Redesigning a minibinder for a lumazine-binding protein from Mesonia

Target sequence: MRILTLFILFLGLHGFAQNTPEQSVKDFFKAFHQQDTVALKQMTQEDLVLKTIGEGRDGNFMIKTSPRAQFVSSIGSIPKEMKFEERILSYETKIDKGFASVWTTYEFYLNGKLSHCGINQIQLFKSSAVEWSIISITDTRRTENCD

Starting binder: DVDDYYFLFQYFGVDESMYEFLVKKAKKAIKKADGETAKRLRKLLKIIERLMSKGDLSDEEEDELFRAMSEAMAILKKLKQ

The predicted pose of the binder on its target:
Amino acid sequence: MRILTLFILFLGLHGFAQNTPEQSVKDFFKAFHQQDTVALKQMTQEDLVLKTIGEGRDGNFMIKTSPRAQFVSSIGSIPKEMKFEERILSYETKIDKGFASVWTTYEFYLNGKLSHCGINQIQLFKSSAVEWSIISITDTRRTENCD
Amino acid sequence: DVDDYYFLFQYFGVDESMYEFLVKKAKKAIKKADGETAKRLRKLLKIIERLMSKGDLSDEEEDELFRAMSEAMAILKKLKQ
């Protein structure tokens, strides 16, 4: 009886935390670095589409589009021997009631070496009183003029 | 799977450490794999080594590199199981 009572109180404390859009983005990158595919799915809408804007060899900009399922599966597939880090340098957040936009600057490191840099534009939806869910991710990437 | 690795190489890029990791693992696997699998890995390594030795890849050559690396990774993953 006493063990069950303590367990209920412990669960209650976990249920009252309220997240901000910026904290949701931080938690998303934590799950990303941990390759936590369950958490990645829980933090995002199923119909999330990721878009990447980069410069092609002809100097024109190109856009690549990836469904959430491919992104999540691919992150889970990274061999443990390969170290990767999306290093977020800044956050700028704007909120309108149930909608938020988080603009980040980033550097991406692969095995300790800078691979590319750019920005993430992340849109979130207030999916409950305590949660923000990601509905859109667009990133830019370049290999030159990184800081 | 192959598609997973292809996305990773497109998304993250490829550096020398990823190339060295793959080549080392594939050479080790060739010694233990059946003849058909070893032949395929050797063919993929030739493609990868040729393209990694170039300074500038076309979009088509980059796609060929990423597909070859992805197939090699998928074979290596399967052999590890």

Every structure and outcome here is computed, not measured in an assay.

Round 1. Quick sanity check on Phe7His/Asp56Glu in the binder: gain, loss, or wash? Result: a predicted loss. Phe7, in the first helix, rests against target Ser66, Gln70, Phe71 and Ser74. The smaller, more polar histidine keeps only Gln70, adding a hydrogen bond to it. Loop position 56 grazes target Arg57 either way, so lost packing is the likelier cause. The starting design remains the current lead.

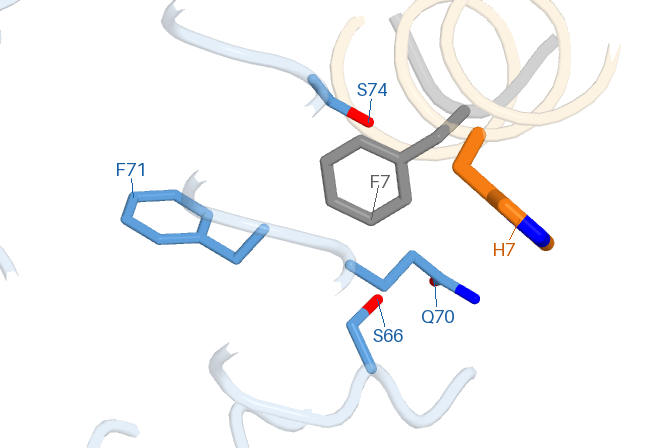
Phe7His beside target Ser66, Gln70, Phe71 and Ser74, with the old side chain gray, the new one orange and target residues blue. The close-ups each come from a single predicted structure, whose polar contacts are dashed; the text goes by what most predictions agree on, which may be fewer bonds.

Round 2. What would you expect from Asp59Met? Result: expect weaker binding. Asp59, in the fourth helix, forms a salt bridge with target Arg57. Uncharged methionine only brushes target Met62, probably a poor trade for the charge pair.

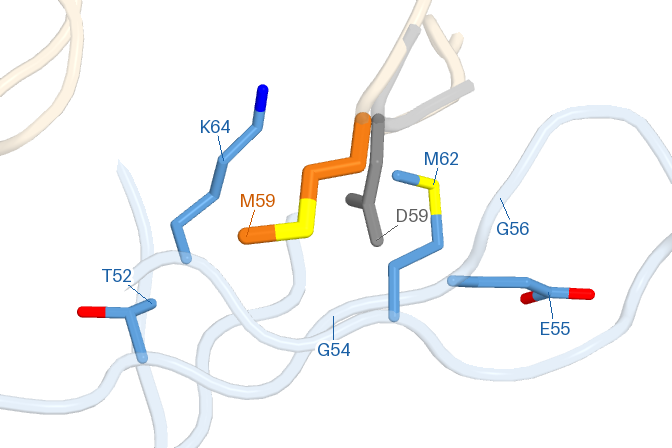
Asp59Met near target Glu55, Met62 and Lys64, with the old binder laid onto the new pose.

Round 3. In short, what is the expected effect of Asp4Tyr? Result: expected to diminish binding sharply. Asp4, early in the first helix, hydrogen-bonds to target Gln70, Ser73 and Ser77. The variant has no reliable placement on the target, perhaps because a bulky ring cannot replace a compact carboxylate among these polar groups.

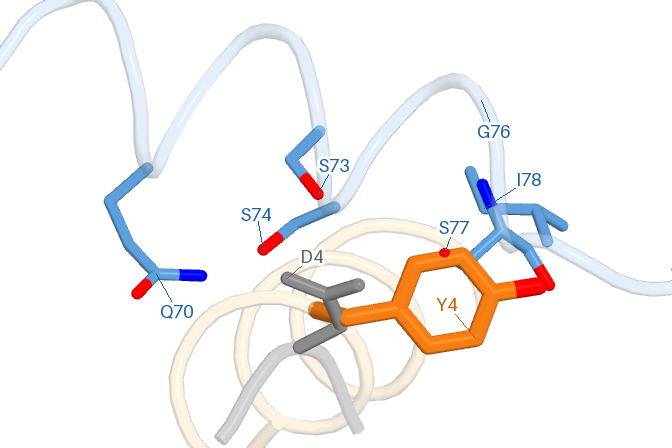
Asp4Tyr near target Gln70, Ser73 and Ser77, with the variant laid onto the earlier design's pose.

Round 4. Is Phe7Trp/Glu62Phe a gain, loss, or wash? Result: a predicted wash, so neither swap stays. Tryptophan keeps the phenylalanine's partners and adds a hydrogen bond to target Ser66. In the fourth helix, binder position 62 loses its salt bridge to target Arg57 and finds no lasting replacement. The two effects may cancel.

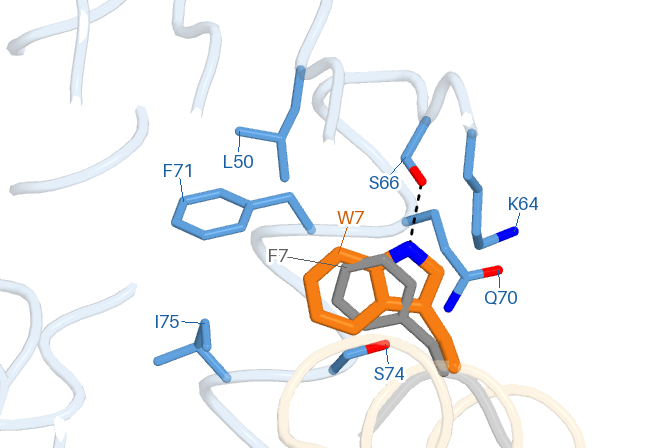
Phe7Trp among target Ser66, Gln70, Phe71 and Ser74.

Round 5. What would you expect if the binder carried Phe7Lys/Leu8Lys? Result: expect much weaker binding. Phe7 covers target Phe71 while Leu8 lies against target Ser74 and Ile78. With both lysines, the prediction settles on no dependable arrangement. Burying charges against these greasy side chains is probably costly.

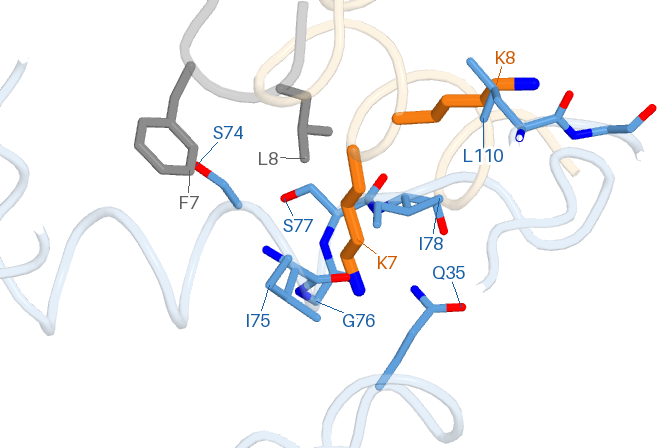
Phe7Lys/Leu8Lys near target Ser74, Ile75 and Ile78, with the variant laid onto the earlier design's pose.

Round 6. Briefly, what should Tyr5Ser do? Result: expected to diminish binding. Tyr5 leans from the first helix onto target Ser77, whereas serine makes no consistent contact, presumably being too short. New contacts from binder Phe12 and Asp15 apparently do not compensate.

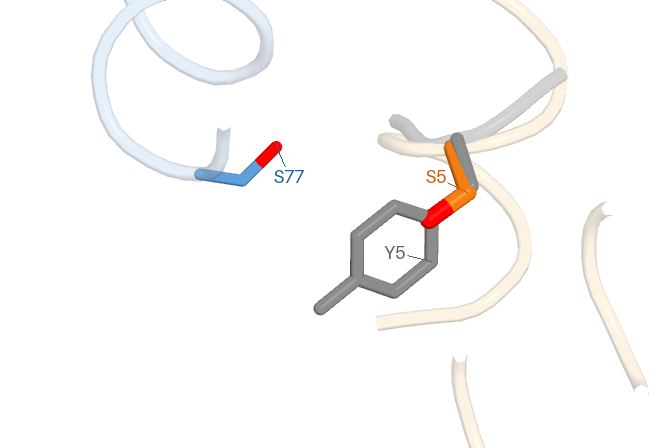
Tyr5Ser beside target Ser77.

Round 7. Quick check on Phe12Leu: gain, loss, or wash? Result: a predicted wash, and Phe12 stays. This first-helix ring sits among target Phe32, Ile78 and Phe108. Leucine keeps only Phe108, so the contacts alone would suggest a loss. Remaining hydrophobic may be enough here.

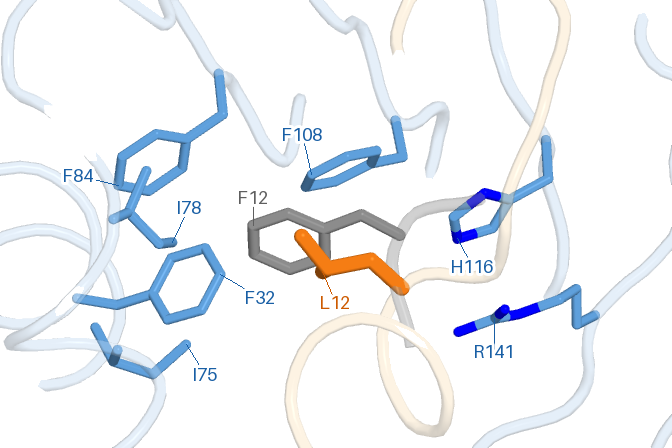
Phe12Leu among target Phe32, Ile78 and Phe108.

Round 8. What would you expect with Tyr11Val in place? Result: expect weaker binding. Tyr11, in the first helix, touches target Phe71 and makes a backbone hydrogen bond with target Arg141. Valine keeps the bond but loses Phe71. That may matter in this design, as may valine's poor fit to helices.

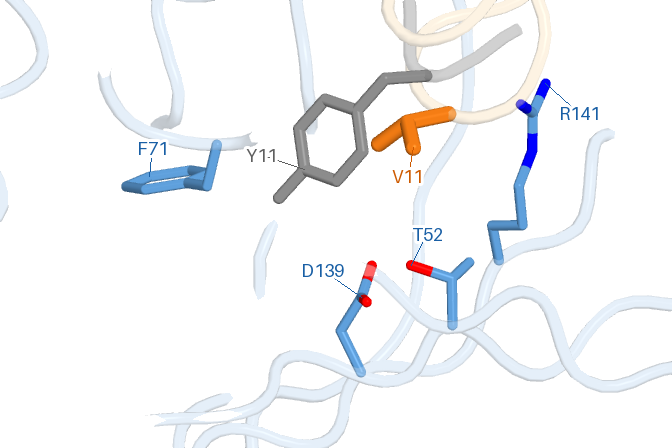
Tyr11Val near target Thr52, Phe71 and Arg141.

Round 9. What is the expected effect of Lys25Gln? Result: expected to enhance binding, making this the current lead. Lys25, in the second helix, only skims target Glu81, and glutamine has no regular partner. The contacts do not explain the gain.

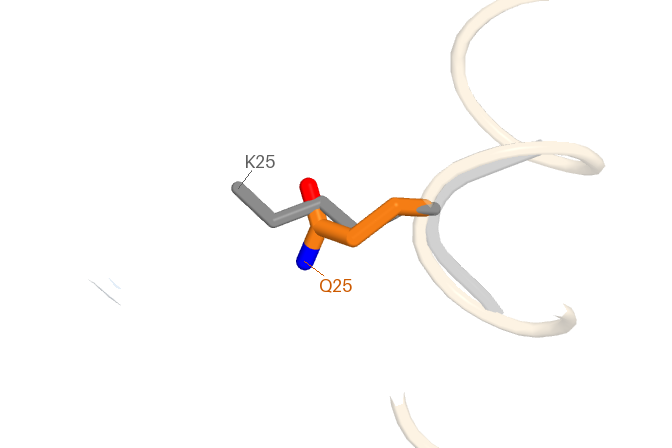
Lys25Gln, with the old binder laid onto the new pose and no target residue close enough to draw.

Round 10. Gain, loss, or wash for Phe7Leu/Leu8Met? Result: a predicted loss. Leu7 keeps target Gln70 and makes a backbone hydrogen bond with Ser74, but gives up target Ser66 and Phe71. Met8 meets target Ile78 as leucine did, while binder Asp4 loses its bond to Gln70. Removing the ring plausibly hurts, though neither swap is isolated.

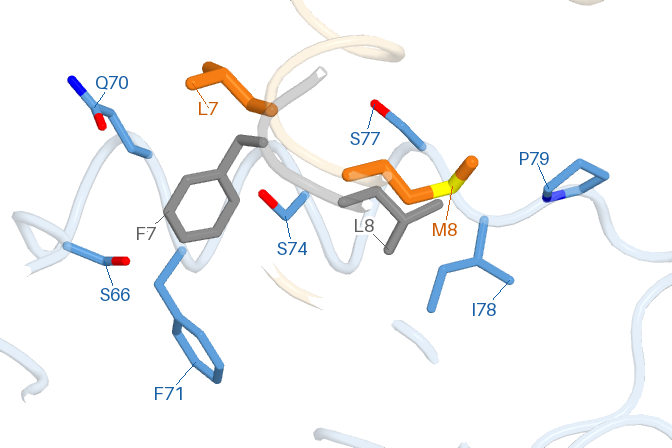
Phe7Leu/Leu8Met near target Ser66, Gln70, Phe71 and Ile78.

Round 11. What would you expect from applying Phe7Trp/Leu8Ile? Result: expect stronger binding, and both swaps join the current lead. Trp7 keeps the old ring's partners, hydrogen-bonds to target Ser66 and reaches target Ile75. Position 8, which touched only target Ile78, now also meets Ser74, Ser77 and Met82. The broader ring and branched isoleucine seem to fill this surface more fully, with the credit shared.

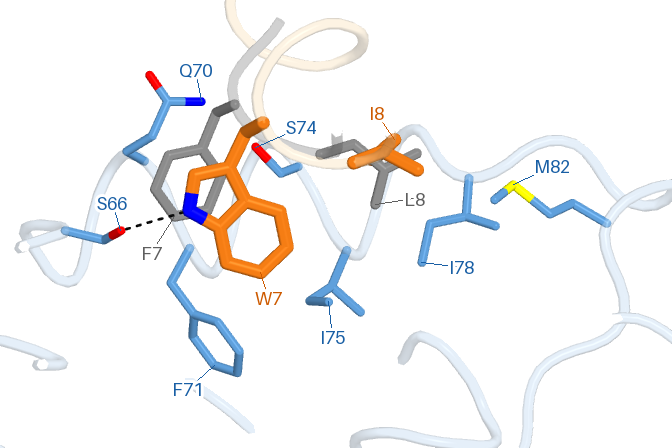
Phe7Trp/Leu8Ile against target Ser66, Phe71, Ile75, Ile78 and Met82.

Round 12. Short answer: what should Phe21Asn do? Result: expected to have little effect, so it is not kept. Phe21, in the second helix, rests on target Glu81, which asparagine hardly reaches. A ring against a charged loop residue probably contributes little.

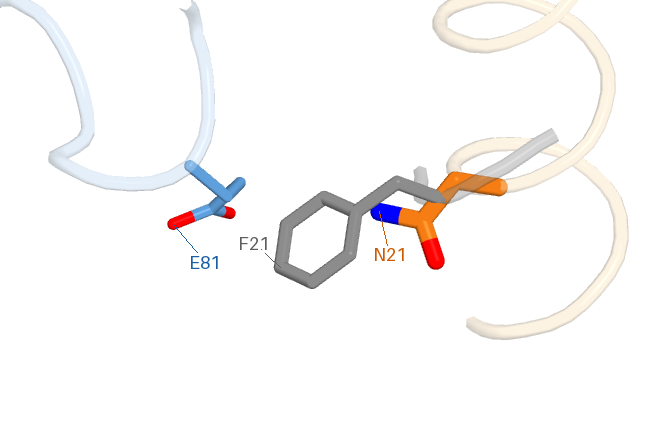
Phe21Asn beside target Glu81.

Round 13. And Phe21Gly: gain, loss, or wash? Result: a predicted wash, leaving the current lead unchanged. Glycine has no side chain to lay on target Glu81, which reinforces the inference that this contact is dispensable.

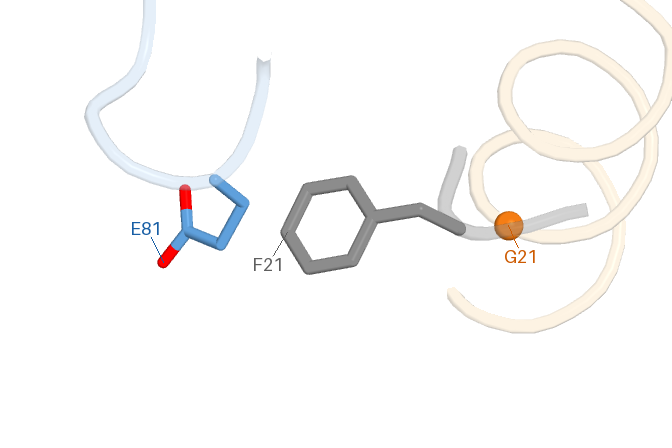
Phe21Gly beside target Glu81.

Round 14. What would you expect of Ile8Met/Ser17Ala? Result: expect weaker binding. Met8 loses isoleucine's contact with target Met82. In the second helix, Ala17 trades serine's hydrogen bond to target Asn111 for contact with target Leu110. The binder also shifts, and its Asp4 lets go of target Gln70. Flexible methionine may seat the first helix less well, but either swap could be responsible.

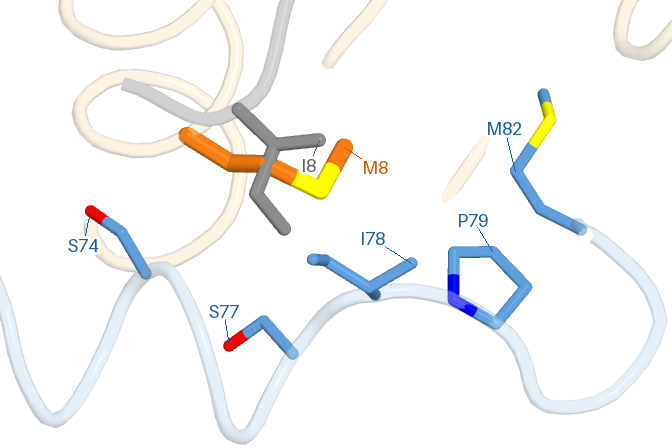
Ile8Met near target Ser74, Ser77, Ile78 and Met82.

Round 15. Briefly, what is the expected effect of Ile8Leu/Phe12Tyr? Result: expected to diminish binding greatly. Leu8 drops target Ser77 and Met82. Phe12 had nestled among target Phe32, Ile78, Met82, Phe84 and Phe108; tyrosine keeps only Phe108 and touches target His116 as the binder moves. Its hydroxyl probably suits this oily pocket badly, although reversing the isoleucine swap may contribute.

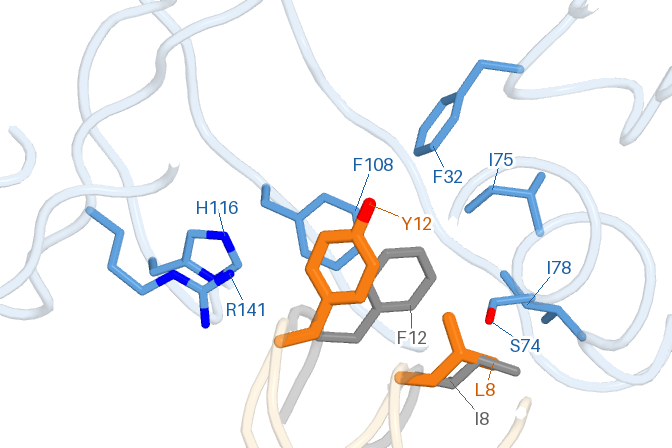
Ile8Leu/Phe12Tyr near target Phe32, Ile78, Phe108 and His116.

Round 16. Sanity check on Tyr11Asn/Ser17Pro: gain, loss, or wash? Result: a predicted gain, and both swaps enter the current lead. Asn11 retains the backbone bond with target Arg141 but gives up tyrosine's contact with target Thr52. Pro17 loses the hydrogen bond to target Asn111, while binder Met18 picks up target Pro79. These contacts hardly explain the gain. Proline might steady the start of the second helix, but neither swap is tested alone.

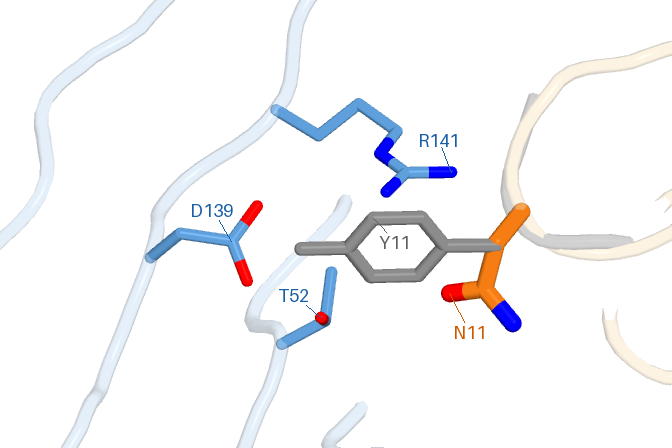
Tyr11Asn near target Thr52, Asp139 and Arg141.

Round 17. What would you expect from Asn11His/Ser58Thr? Result: expect much weaker binding, so both are dropped. His11 keeps the backbone bond with target Arg141 and adds contact with target Thr52, while loop position 58 grazes target Arg57 before and after. Elsewhere, binder Ile8 and Phe9 lose target Met82, and binder Asp15 loses target Leu110. The interface may be subtly reseated, but the size of the drop is unexplained.

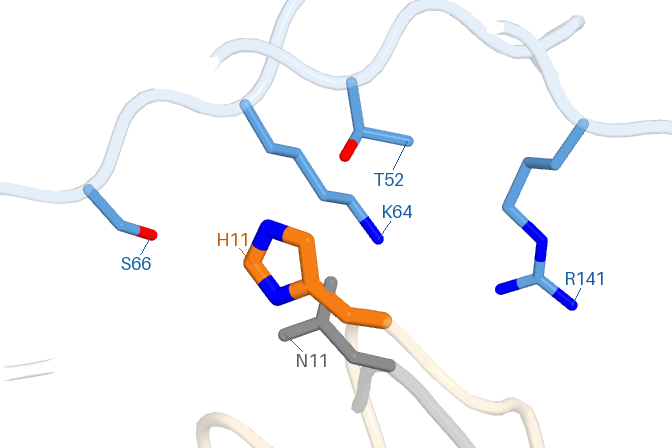
Asn11His near target Thr52, Lys64, Ser66 and Arg141.

The best design overall comes from round 16. It carries Phe7Trp/Leu8Ile/Tyr11Asn/Ser17Pro/Lys25Gln and is predicted to bind far better than the start, with a confidently modelled interface.

Final binder: DVDDYYWIFQNFGVDEPMYEFLVKQAKKAIKKADGETAKRLRKLLKIIERLMSKGDLSDEEEDELFRAMSEAMAILKKLKQ

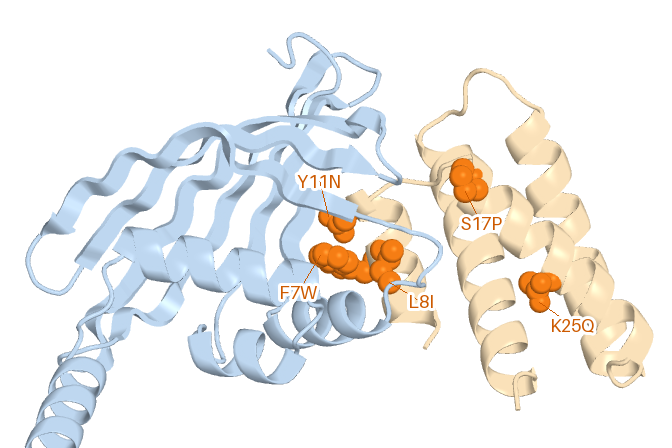
The final complex, with the target pale blue, the binder pale orange and side chains that differ from the start as orange spheres.

What does this target want? The predictions favor a binder whose first helix carries most of the interface. They favor aspartate at binder position 4 for target Gln70, Ser73 and Ser77, and tyrosine over serine at 5. Position 7 does best with a large aromatic over target Phe71, ideally tryptophan paired with isoleucine at 8 to reach target Ile78 and Met82. Position 12 suits phenylalanine in the pocket around target Phe108, with leucine tolerated.

Position 11 keeps its backbone bond to target Arg141 in every version tried, yet does best as asparagine paired with Pro17. Beyond the first helix, the predictions favor binder Asp59 beside target Arg57 and glutamine at 25, while position 21 is forgiving.

They argue against tyrosine at 4, lysines at 7 and 8, valine at 11 and methionine at 59. Histidine or leucine at 7, methionine at 8, histidine at 11 and tyrosine at 12 also look risky, though each appears only alongside another swap.